An antibody Fv against a Bacillaceae IrrE N-terminal-like domain-containing protein

The surface this antibody covers is made of a loop and neighbouring helices on an IrrE N-terminal-like domain-containing protein from Bacillaceae. The loop presents a leucine between a glutamine and an aspartate, while the helices present hydrophobic side chains beside positively charged lysines.

Target sequence: MLYIRQVEEIIKDTLLEHQLDINYEINNKLPAPMSYNVSTNTVNFNYLQINGYMSKIKVNEPEENIVKIILYHEIGYYLTFKKHKHDLRTLMYGEDEEIEELKSVIETNAWNYGRAFVPDHLLETYDLVREKDESLLQGLR

Starting design: VH: QITLKESGPTLVKPTQTLTLTCTFSGFSLTTTTMAVSWIRQPPGKALEWLALIWYSSAKSNNPSLKSRLTVTKDTSKNQVVLTMTNMDPVDTATYYCARSKGLGAFDYWGQGTLVTVSS VL: DIQMTQSPSSLSTSVGDRVTITCRASQGVVFFLAWYQQKPGKAPKLLIYEADDLQSGVASRFSGSGSGTDFTFTISSLQPEDVATYFCQQYLRTPLTFGQGTKLEIK

In silico complex, binder last:
């Protein structure tokens, strides 16, 4: 189990390693491990949700690396919205069905774009976490 | 206006150490995600990236040149310095410094300085 | 290291023609791909960044496309002042790497 200061340090160091000008901030009310907020350019994190997610995913990997993998997915969201600015307009003003279809595409892009930052030794684990995350979402439906 | 300019010797003998200075204006290497790189181009050949230094002082060198390269900065003077040891005639090239912002391409370049390595 | 391979190495065509240059990365670079123009005795000039975004002050006849490993640079209607060498460059990972260049001439 990681402490909140360890999670914060992992996030800070990973963003610095890749020279990403992205803010990070604790949000104890966040209902997910992490989220990327486009309007504030901020990765929000909830360390209790992170620890809960790690216990659900059940991946044989050091906890530090799982936190990095979650973060690479959020970096993927940053890149997705940076490159596909039109998506923000559709999310704000689109029809419900259109929005749901776009969210699926955005999720796919986020995983794909984040993958480019993943060190070679974590690529298999990154793909496994993605697969397990998609299974968790299907089960919650 | 953003400018960069390379300065240093134009003729160096084999085995000597080359020191080049990039002096820039219109931006700083202090608190914004900026980097300055050194790139060289032998006459008639492709560009080769040599090294960079970030605003944070994080550095990266082209591993193909082993430990021959040192890059440093003096933010008070808006300068970045490249040192390249054990020069050889194959190192004859035009040397450029260039700026990037964040995960960005090289948007501003110096005019370049030709360095000839010969006896 | 990510190797960048350009095609063709040289191209000779007429004013007004459409010009296409390709660039292939040995590993995926997402959209972290730039195109530069270099005239003899001058430093490179950034034309396209993020594969398809036009740099400020660059003529609209220049464009880029692609993602991942395969990228294309296009001049929609060649002008006399476009005679130059063109380079692609990936900037996802160090060492940052350039294509070998495409020399563009007018017939």
């Amino acid at each position: 189990m990681l402490y909140i200061r360890q999670v914060e340090e992992i996030i800070k160091d990973t963003l610095l390693e890749h020279q990403l000008d992205i803010n990070y901030e604790i949000n104890n009310k966040l209902p997910a491990p992490m989220s990327y907020n486009v309007s504030t350019n901020t990765v929000n994190f909830n360390y209790l949700q992170i620890n809960g997610y790690m216990s659900k995913i059940k991946v044989n990997e050091p906890e530090e690396n799982i936190v990095k993998i979650i973060l690479y997915h959020e970096i993927g969201y940053y890149l997705t919205f940076k490159k596909h600015k039109h998506d923000l307009r559709t999310l704000m003003y689109g029809e419900d069905e259109e929005i749901e279809e776009l969210k699926s595409v955005i999720e796919t892009n986020a995983w794909n774009y984040g993958r480019a930052f993943v060190p070679d030794h974590l690529l298999e684990t990154y793909d496994l976490v993605r697969e397990k995350d998609e299974s968790l979402l299907q089960g919650l439906r | 206006q953003i400018t960069l300019k390379e300065s240093g010797p134009t003729l160096v003998k084999p085995t000597q150490t080359l020191t080049l200075t990039c002096t820039f204006s219109g931006f700083s290497l202090t608190t914004t995600t900026m980097a300055v790189s050194w790139i060289r181009q032998p006459p008639g050949k492709a560009l080769e990236w040599l090294a960079l230094i970030w605003y944070s002082s994080a550095k990266s060198n082209n591993p193909s040149l082993k430990s021959r390269l040192t890059v440093t900065k003096d933010t008070s003077k808006n300068q970045v310095v490249l040192t390249m040891t054990n020069m050889d005639p194959v190192d004859t090239a035009t040397y450029y410094c260039a700026r990037s912002k964040g995960l960005g391409a090289f948007d501003y370049w110096g005019q370049g300085t030709l360095v000839t390595v010969s006896s | 290291d990510i190797q960048m391979t350009q095609s063709p190495s040289s191209l000779s065509t007429s004013v007004g023609d459409r010009v296409t240059i390709t660039c292939r990365a040995s590993q995926g670079v997402v959209f972290f791909l730039a195109w530069y123009q270099q005239k003899p005795g001058k430093a490179p000039k950034l034309l396209i960044y993020e594969a398809d975004d036009l740099q400020s002050g660059v003529a609209s006849r220049f464009s880029g496309s692609g993602s991942g490993t395969d990228f294309t640079f296009t001049i929609s209607s060649l002008q006399p002042e476009d005679v130059a060498t063109y380079f692609c460059q990936q900037y996802l990972r160090t060492p940052l790497t350039f294509g070998q260049g495409t020399k563009l001439e007018i017939k």

Numbering is sequential along each chain and follows no antibody scheme. At the start, the heavy chain lies mainly over target loop residues Q19, L20 and D21, and the light chain meets target L79, K82, K83, Y113, A116 and F117 on the helices.

Every structure and every change in binding described here is predicted, and none is measured. Each trial makes one or more replacements in the incumbent, the best design so far, and is judged against it.

1. Q: Sort heavy G102S into one of three bins: predicted stronger binder, weaker binder, or no change. Which is it? A: Stronger binder, by prediction. The glycine in CDR-H3 only grazes target Q19, whereas serine forms a hydrogen bond to that residue's backbone. Light F31 loses its contact with target L79, but anchoring the target loop with a small polar residue plausibly outweighs this. Heavy G102S is carried forward.

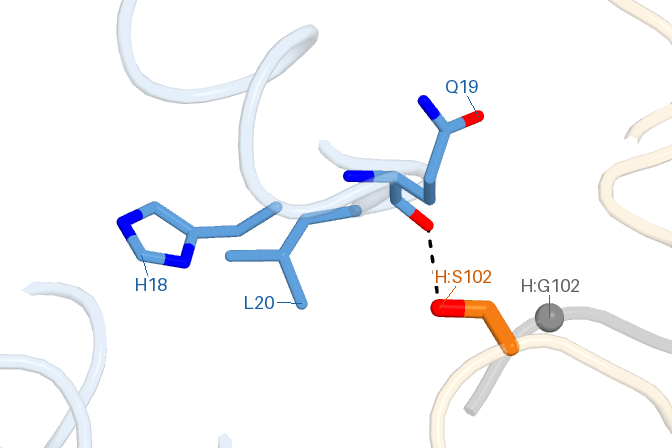
Heavy G102S beside target H18, Q19 and L20, with the old residue in gray, the new one in orange and the target's residues in blue. Only one of the repeated predictions is pictured each time, with dashes for its possible hydrogen bonds; the text counts only contacts that most of the models share.

2. Q: Would the heavy W54Y variant outcompete the incumbent for the target? A: No, it is predicted to lose. Either aromatic side chain in CDR-H2 rests against target Q19, but with tyrosine, heavy L103 loses its contact with target L20. The broader tryptophan ring may help seat the heavy chain on the loop. Tryptophan stays.

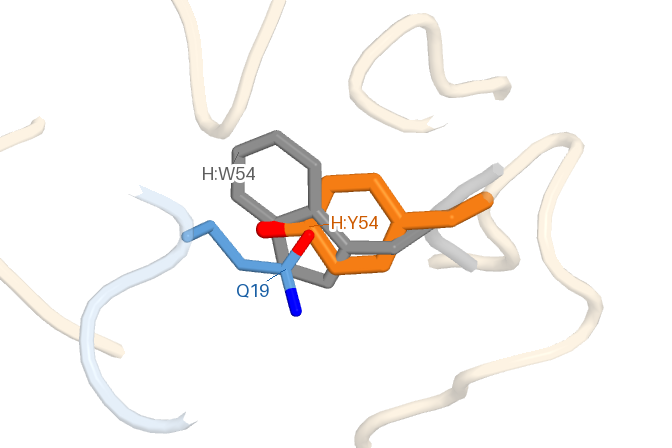
Heavy W54Y beside target Q19.

3. Q: Could you tell me whether the light L92I variant is expected to bind more tightly or more loosely than the incumbent? A: Far more loosely, the prediction says. The leucine in CDR-L3 lies against target A116, and with isoleucine the antibody cannot be placed reliably on the target. Isoleucine is similarly hydrophobic but branches closer to the backbone, so shape probably matters here. Leucine stays.

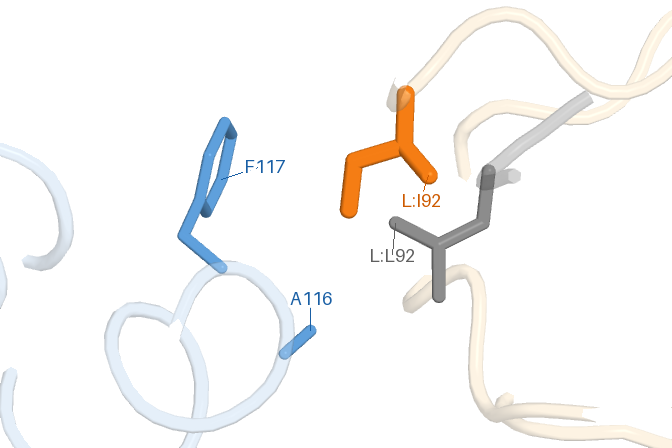
Light L92I with target A116 and F117.

4. Q: Which bin takes light F32Y: predicted stronger binder, weaker binder, or no change? A: A much weaker binder, as computed. This CDR-L1 ring touches target L79 with or without the added hydroxyl, but the antibody shifts. Light V30 and F31 gain contact with target L79, while heavy T33, S102 and L103 let go of target D21, Q19 and L20, respectively. Accommodating the hydroxyl seems to pull the heavy chain off the loop. The replacement is dropped.

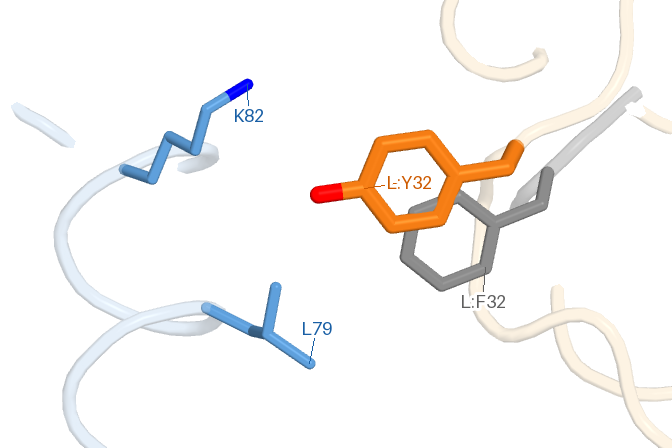
Light F32Y near target L79 and K82.

5. Q: Would a variant with heavy S56G and light F31Y outcompete the incumbent? A: No, it is expected to lose. In heavy CDR-H2, glycine gives up the hydrogen bond that serine makes to target Q19. In light CDR-L1, tyrosine keeps the ring's contacts with target K83 and Y113, and also reaches target L79 and hydrogen bonds to its backbone. The added contacts bring no net gain, and the loss cannot be assigned to either replacement alone. Neither is kept.

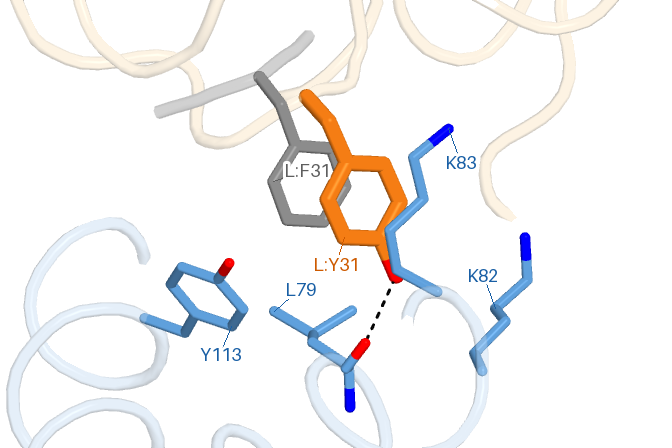
Light F31Y among target L79, K82, K83 and Y113.

6. Q: Is the light F31I variant predicted to bind more tightly or more loosely than the incumbent? A: Far more loosely, as modelled. Phenylalanine lies against target K83 and Y113, while the isoleucine variant yields no trustworthy binding arrangement. A flat ring suits both the hydrocarbon stem of a lysine and another aromatic ring, and a shorter, branched side chain probably cannot span them. Phenylalanine stays.

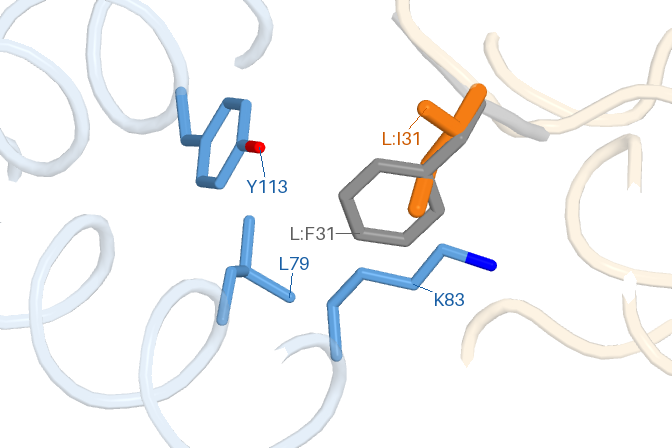
Light F31I, laid onto the earlier design's pose, with target L79, K83 and Y113.

7. Q: Where does heavy S56N with light V29I, V30A and F32L belong: predicted stronger binder, weaker binder, or no change? A: Stronger binder, as computed. Heavy N56 trades the serine's hydrogen bond to target Q19 for a faint touch on target L16. In light CDR-L1, I29 now brushes target A116, A30 keeps the valine's contact with target Y113, and L32 gives up target L79, which light F31 picks up again. Smaller side chains may let CDR-L1 settle better, though no single replacement can be credited. All four are carried forward.

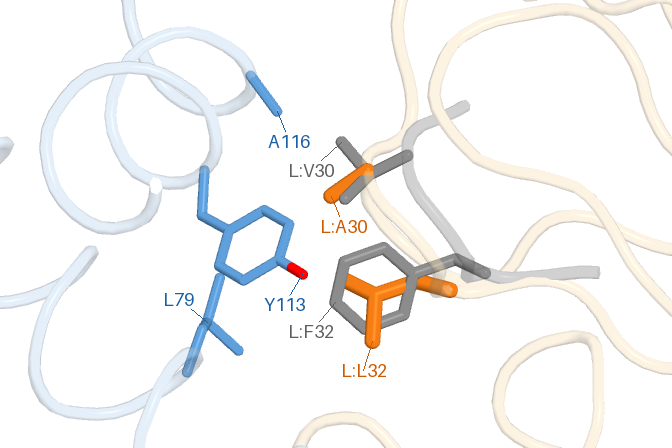
Light V30A and F32L with target L79, Y113 and A116.

8. Q: Would a variant with heavy S102T and light G28Q outcompete the incumbent? A: Plausibly not; they are predicted to be evenly matched. Threonine loses the serine's hydrogen bond to the target Q19 backbone and only skims target Q19 and L20. Glutamine in CDR-L1, like glycine, hardly reaches target A116. The contacts do not explain why losing the bond costs nothing overall. The incumbent stands.

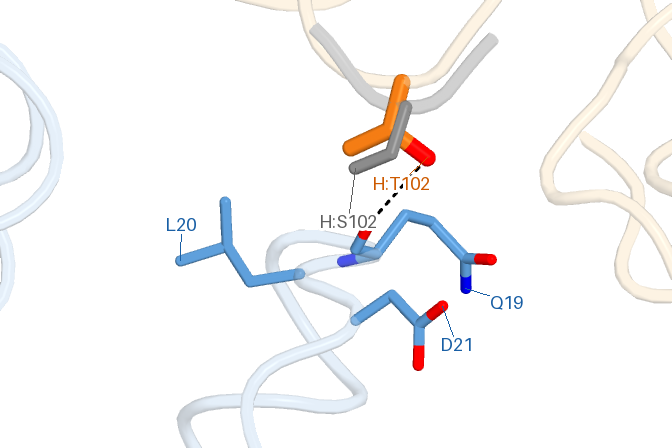
Heavy S102T beside target Q19, L20 and D21.

9. Q: Would you say the heavy L103D variant is predicted to bind more tightly or more loosely than the incumbent? A: Far more loosely, by prediction. The leucine in CDR-H3 nestles against target L20 and F117. Aspartate instead hydrogen bonds to target Y78 and lies against target K82, forming a salt bridge. These polar gains probably cannot repay the lost hydrophobic packing and the cost of stripping water from a charge. Leucine stays.

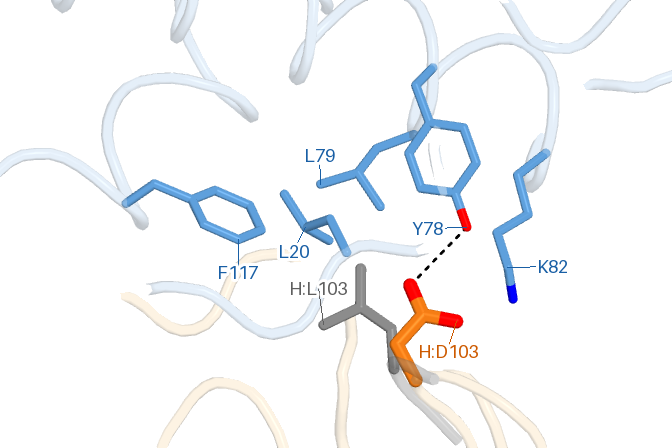
Heavy L103D among target L20, Y78, L79, K82 and F117.

10. Q: Which bin fits heavy A105P with light L96Y: predicted stronger binder, weaker binder, or no change? A: Stronger binder, as modelled. Neither position, in CDR-H3 and CDR-L3 respectively, holds a lasting contact with the target before or after, so contacts do not explain the gain. Proline may stiffen its loop, or tyrosine may improve packing within the antibody, but their effects are not separated. Both are carried forward.

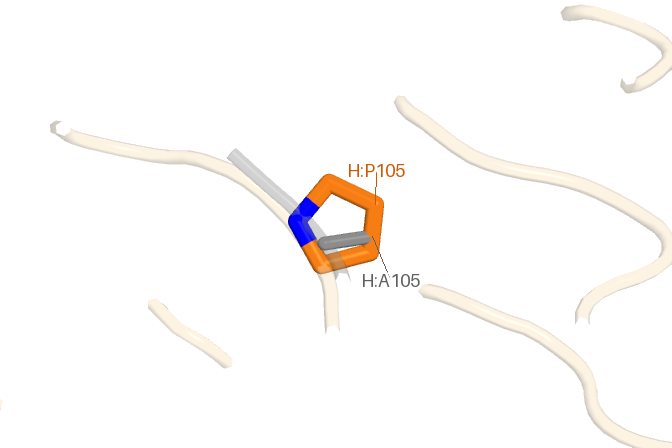
Heavy A105P, with no target residue close enough to be drawn.

11. Q: Would a variant with light G28K and D52K outcompete the incumbent? A: No, it is predicted to lose by a wide margin. Light D52 in CDR-L2 forms a salt bridge with target K83. Lysine there still touches that residue, but sets one positive charge against another. Light position 28 only grazes target A116 either way. The charge reversal is the likelier cause, although it is not tested alone. Both replacements are dropped.

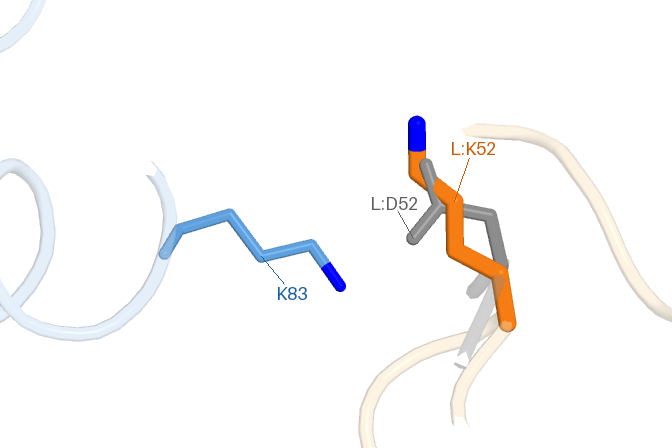
Light D52K beside target K83.

12. Q: Is the heavy Y55I variant expected to bind more tightly or more loosely than the incumbent? A: Neither; it is predicted to bind about as well. The tyrosine in CDR-H2 makes only glancing contact with target Q19, and isoleucine makes none that persists. This ring appears to contribute little, unlike its neighbour heavy W54. The incumbent stands.

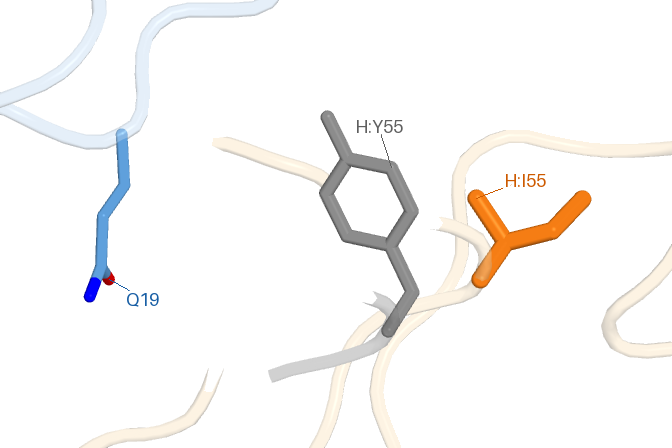
Heavy Y55I near target Q19.

13. Q: How would you sort light R93D: predicted stronger binder, weaker binder, or no change? A: No appreciable change in predicted binding. The arginine in CDR-L3 hydrogen bonds to the backbone of target A116, while aspartate finds no regular partner on the target. The bond may be worth little because water can satisfy the same groups. Arginine stays.

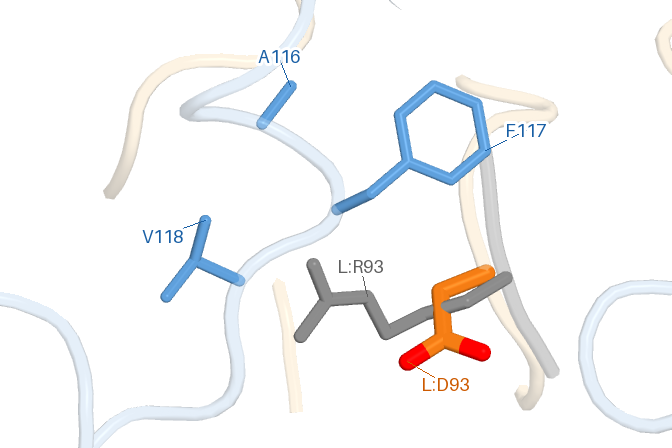
Light R93D with target A116, F117 and V118.

14. Q: Would the light G28S variant outcompete the incumbent for the target? A: Plausibly not; the prediction has them level. Serine, like glycine, just brushes target A116. The position seems to lie at the rim of the interface, where a small polar side chain has little to gain or disturb. Glycine stays.

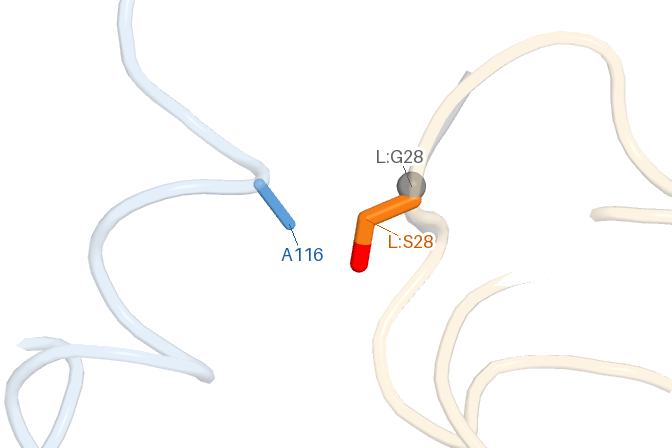
Light G28S near target A116.

15. Q: Could you tell me whether a variant with heavy N56D and light G28N is modelled to bind more tightly or more loosely than the incumbent? A: Neither; its computed binding is about the same. Heavy D56 loses the asparagine's faint contacts with target L16 and Q19. Light N28 sits more firmly on target A116 than glycine does, while light A30 loses target Y113. These changes may cancel, or each may be minor. Neither replacement is kept.

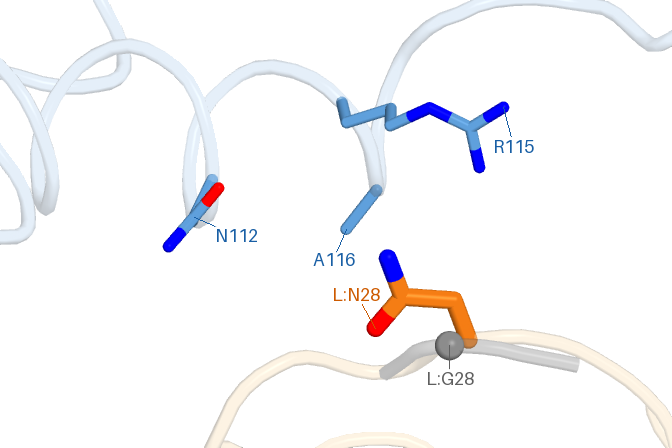
Light G28N with target N112, R115 and A116.

16. Q: Which bin takes heavy T33D with light F31G, E50M and L92D: predicted stronger binder, weaker binder, or no change? A: A much weaker binder, by prediction. No dependable complex emerges, so only the old contacts can guide us. Heavy T33 in CDR-H1 touches target D21, which an aspartate would probably repel. Light F31G removes the ring that meets target L79, K83 and Y113. Light E50 in CDR-L2 forms a salt bridge with target K82, which methionine cannot, and also has packing and a backbone hydrogen bond with target K83. Light L92D puts a charge where leucine meets target A116 and F117. Any of these could contribute, and all are dropped.

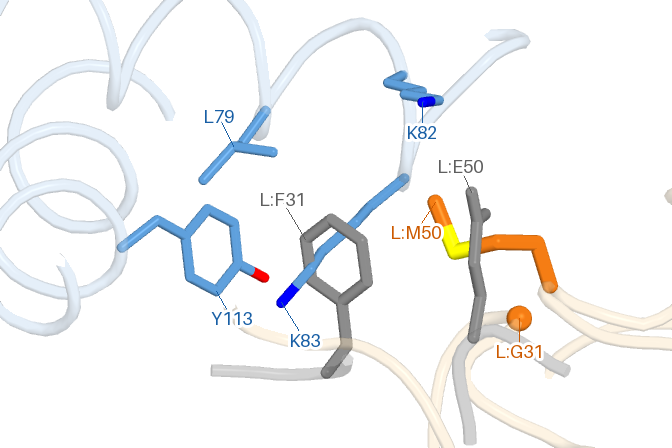
Light E50M and F31G with target L79, K82, K83 and Y113.

17. Q: Would the heavy L103N variant outcompete the incumbent? A: No, it is expected to lose. Asparagine gives up the leucine's packing against target L20 and F117, leaving a backbone hydrogen bond with target K82. It is close to leucine in size and uncharged, so the loss suggests that this spot needs a hydrophobic side chain. The larger loss with aspartate suggests that charge adds a further penalty. Leucine stays.

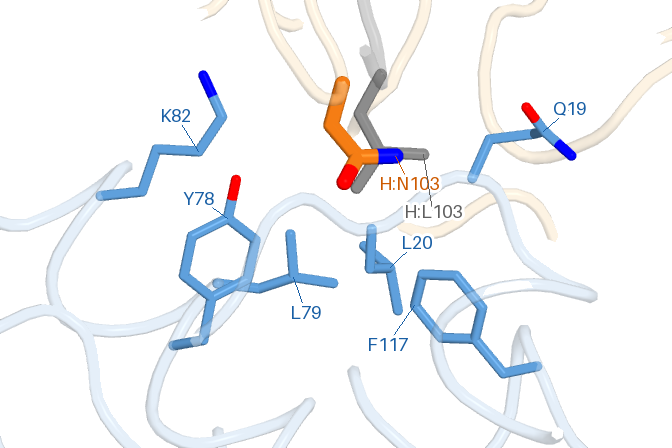
Heavy L103N among target Q19, L20, Y78, L79, K82 and F117.

The best design overall is the incumbent from trial 10, which is predicted to bind far better than the start. It carries heavy S56N, G102S and A105P, with light V29I, V30A, F32L and L96Y.

Final design: VH: QITLKESGPTLVKPTQTLTLTCTFSGFSLTTTTMAVSWIRQPPGKALEWLALIWYNSAKSNNPSLKSRLTVTKDTSKNQVVLTMTNMDPVDTATYYCARSKSLGPFDYWGQGTLVTVSS VL: DIQMTQSPSSLSTSVGDRVTITCRASQGIAFLLAWYQQKPGKAPKLLIYEADDLQSGVASRFSGSGSGTDFTFTISSLQPEDVATYFCQQYLRTPYTFGQGTKLEIK

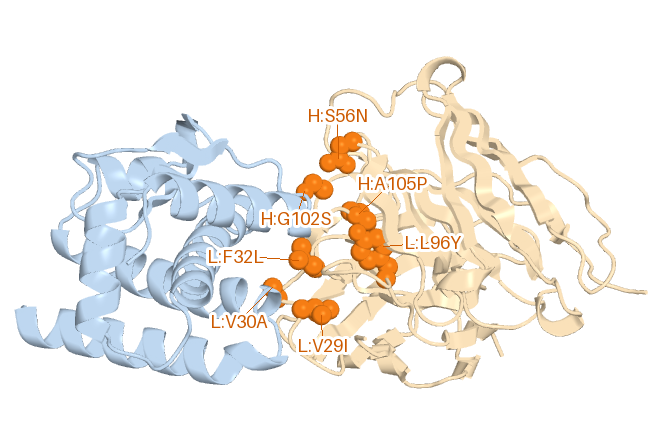
The whole final complex, with the target in pale blue, the binder in pale orange and the side chains that differ from the start as orange spheres.

The predictions favor a binder that meets this target with hydrophobic side chains of particular shapes: leucine at heavy 103 for target L20 and F117, leucine at light 92 for target A116 and F117, and phenylalanine at light 31 for target L79, K83 and Y113. They also favor keeping acidic residues opposite the lysines, with light E50 facing target K82 and light D52 and D53 facing target K83, although none of these is tested alone. At target Q19, they favor tryptophan at heavy 54 and serine over glycine at heavy 102.

Light I29, A30 and L32 with heavy N56 are favored as a set, as is heavy P105 with light Y96. Heavy 55, light 28 and light 93 look tolerant of change. The predictions argue against polar residues at heavy 103, isoleucine at light 31 or 92, tyrosine at light 32 or heavy 54, and probably positive charge facing target K83.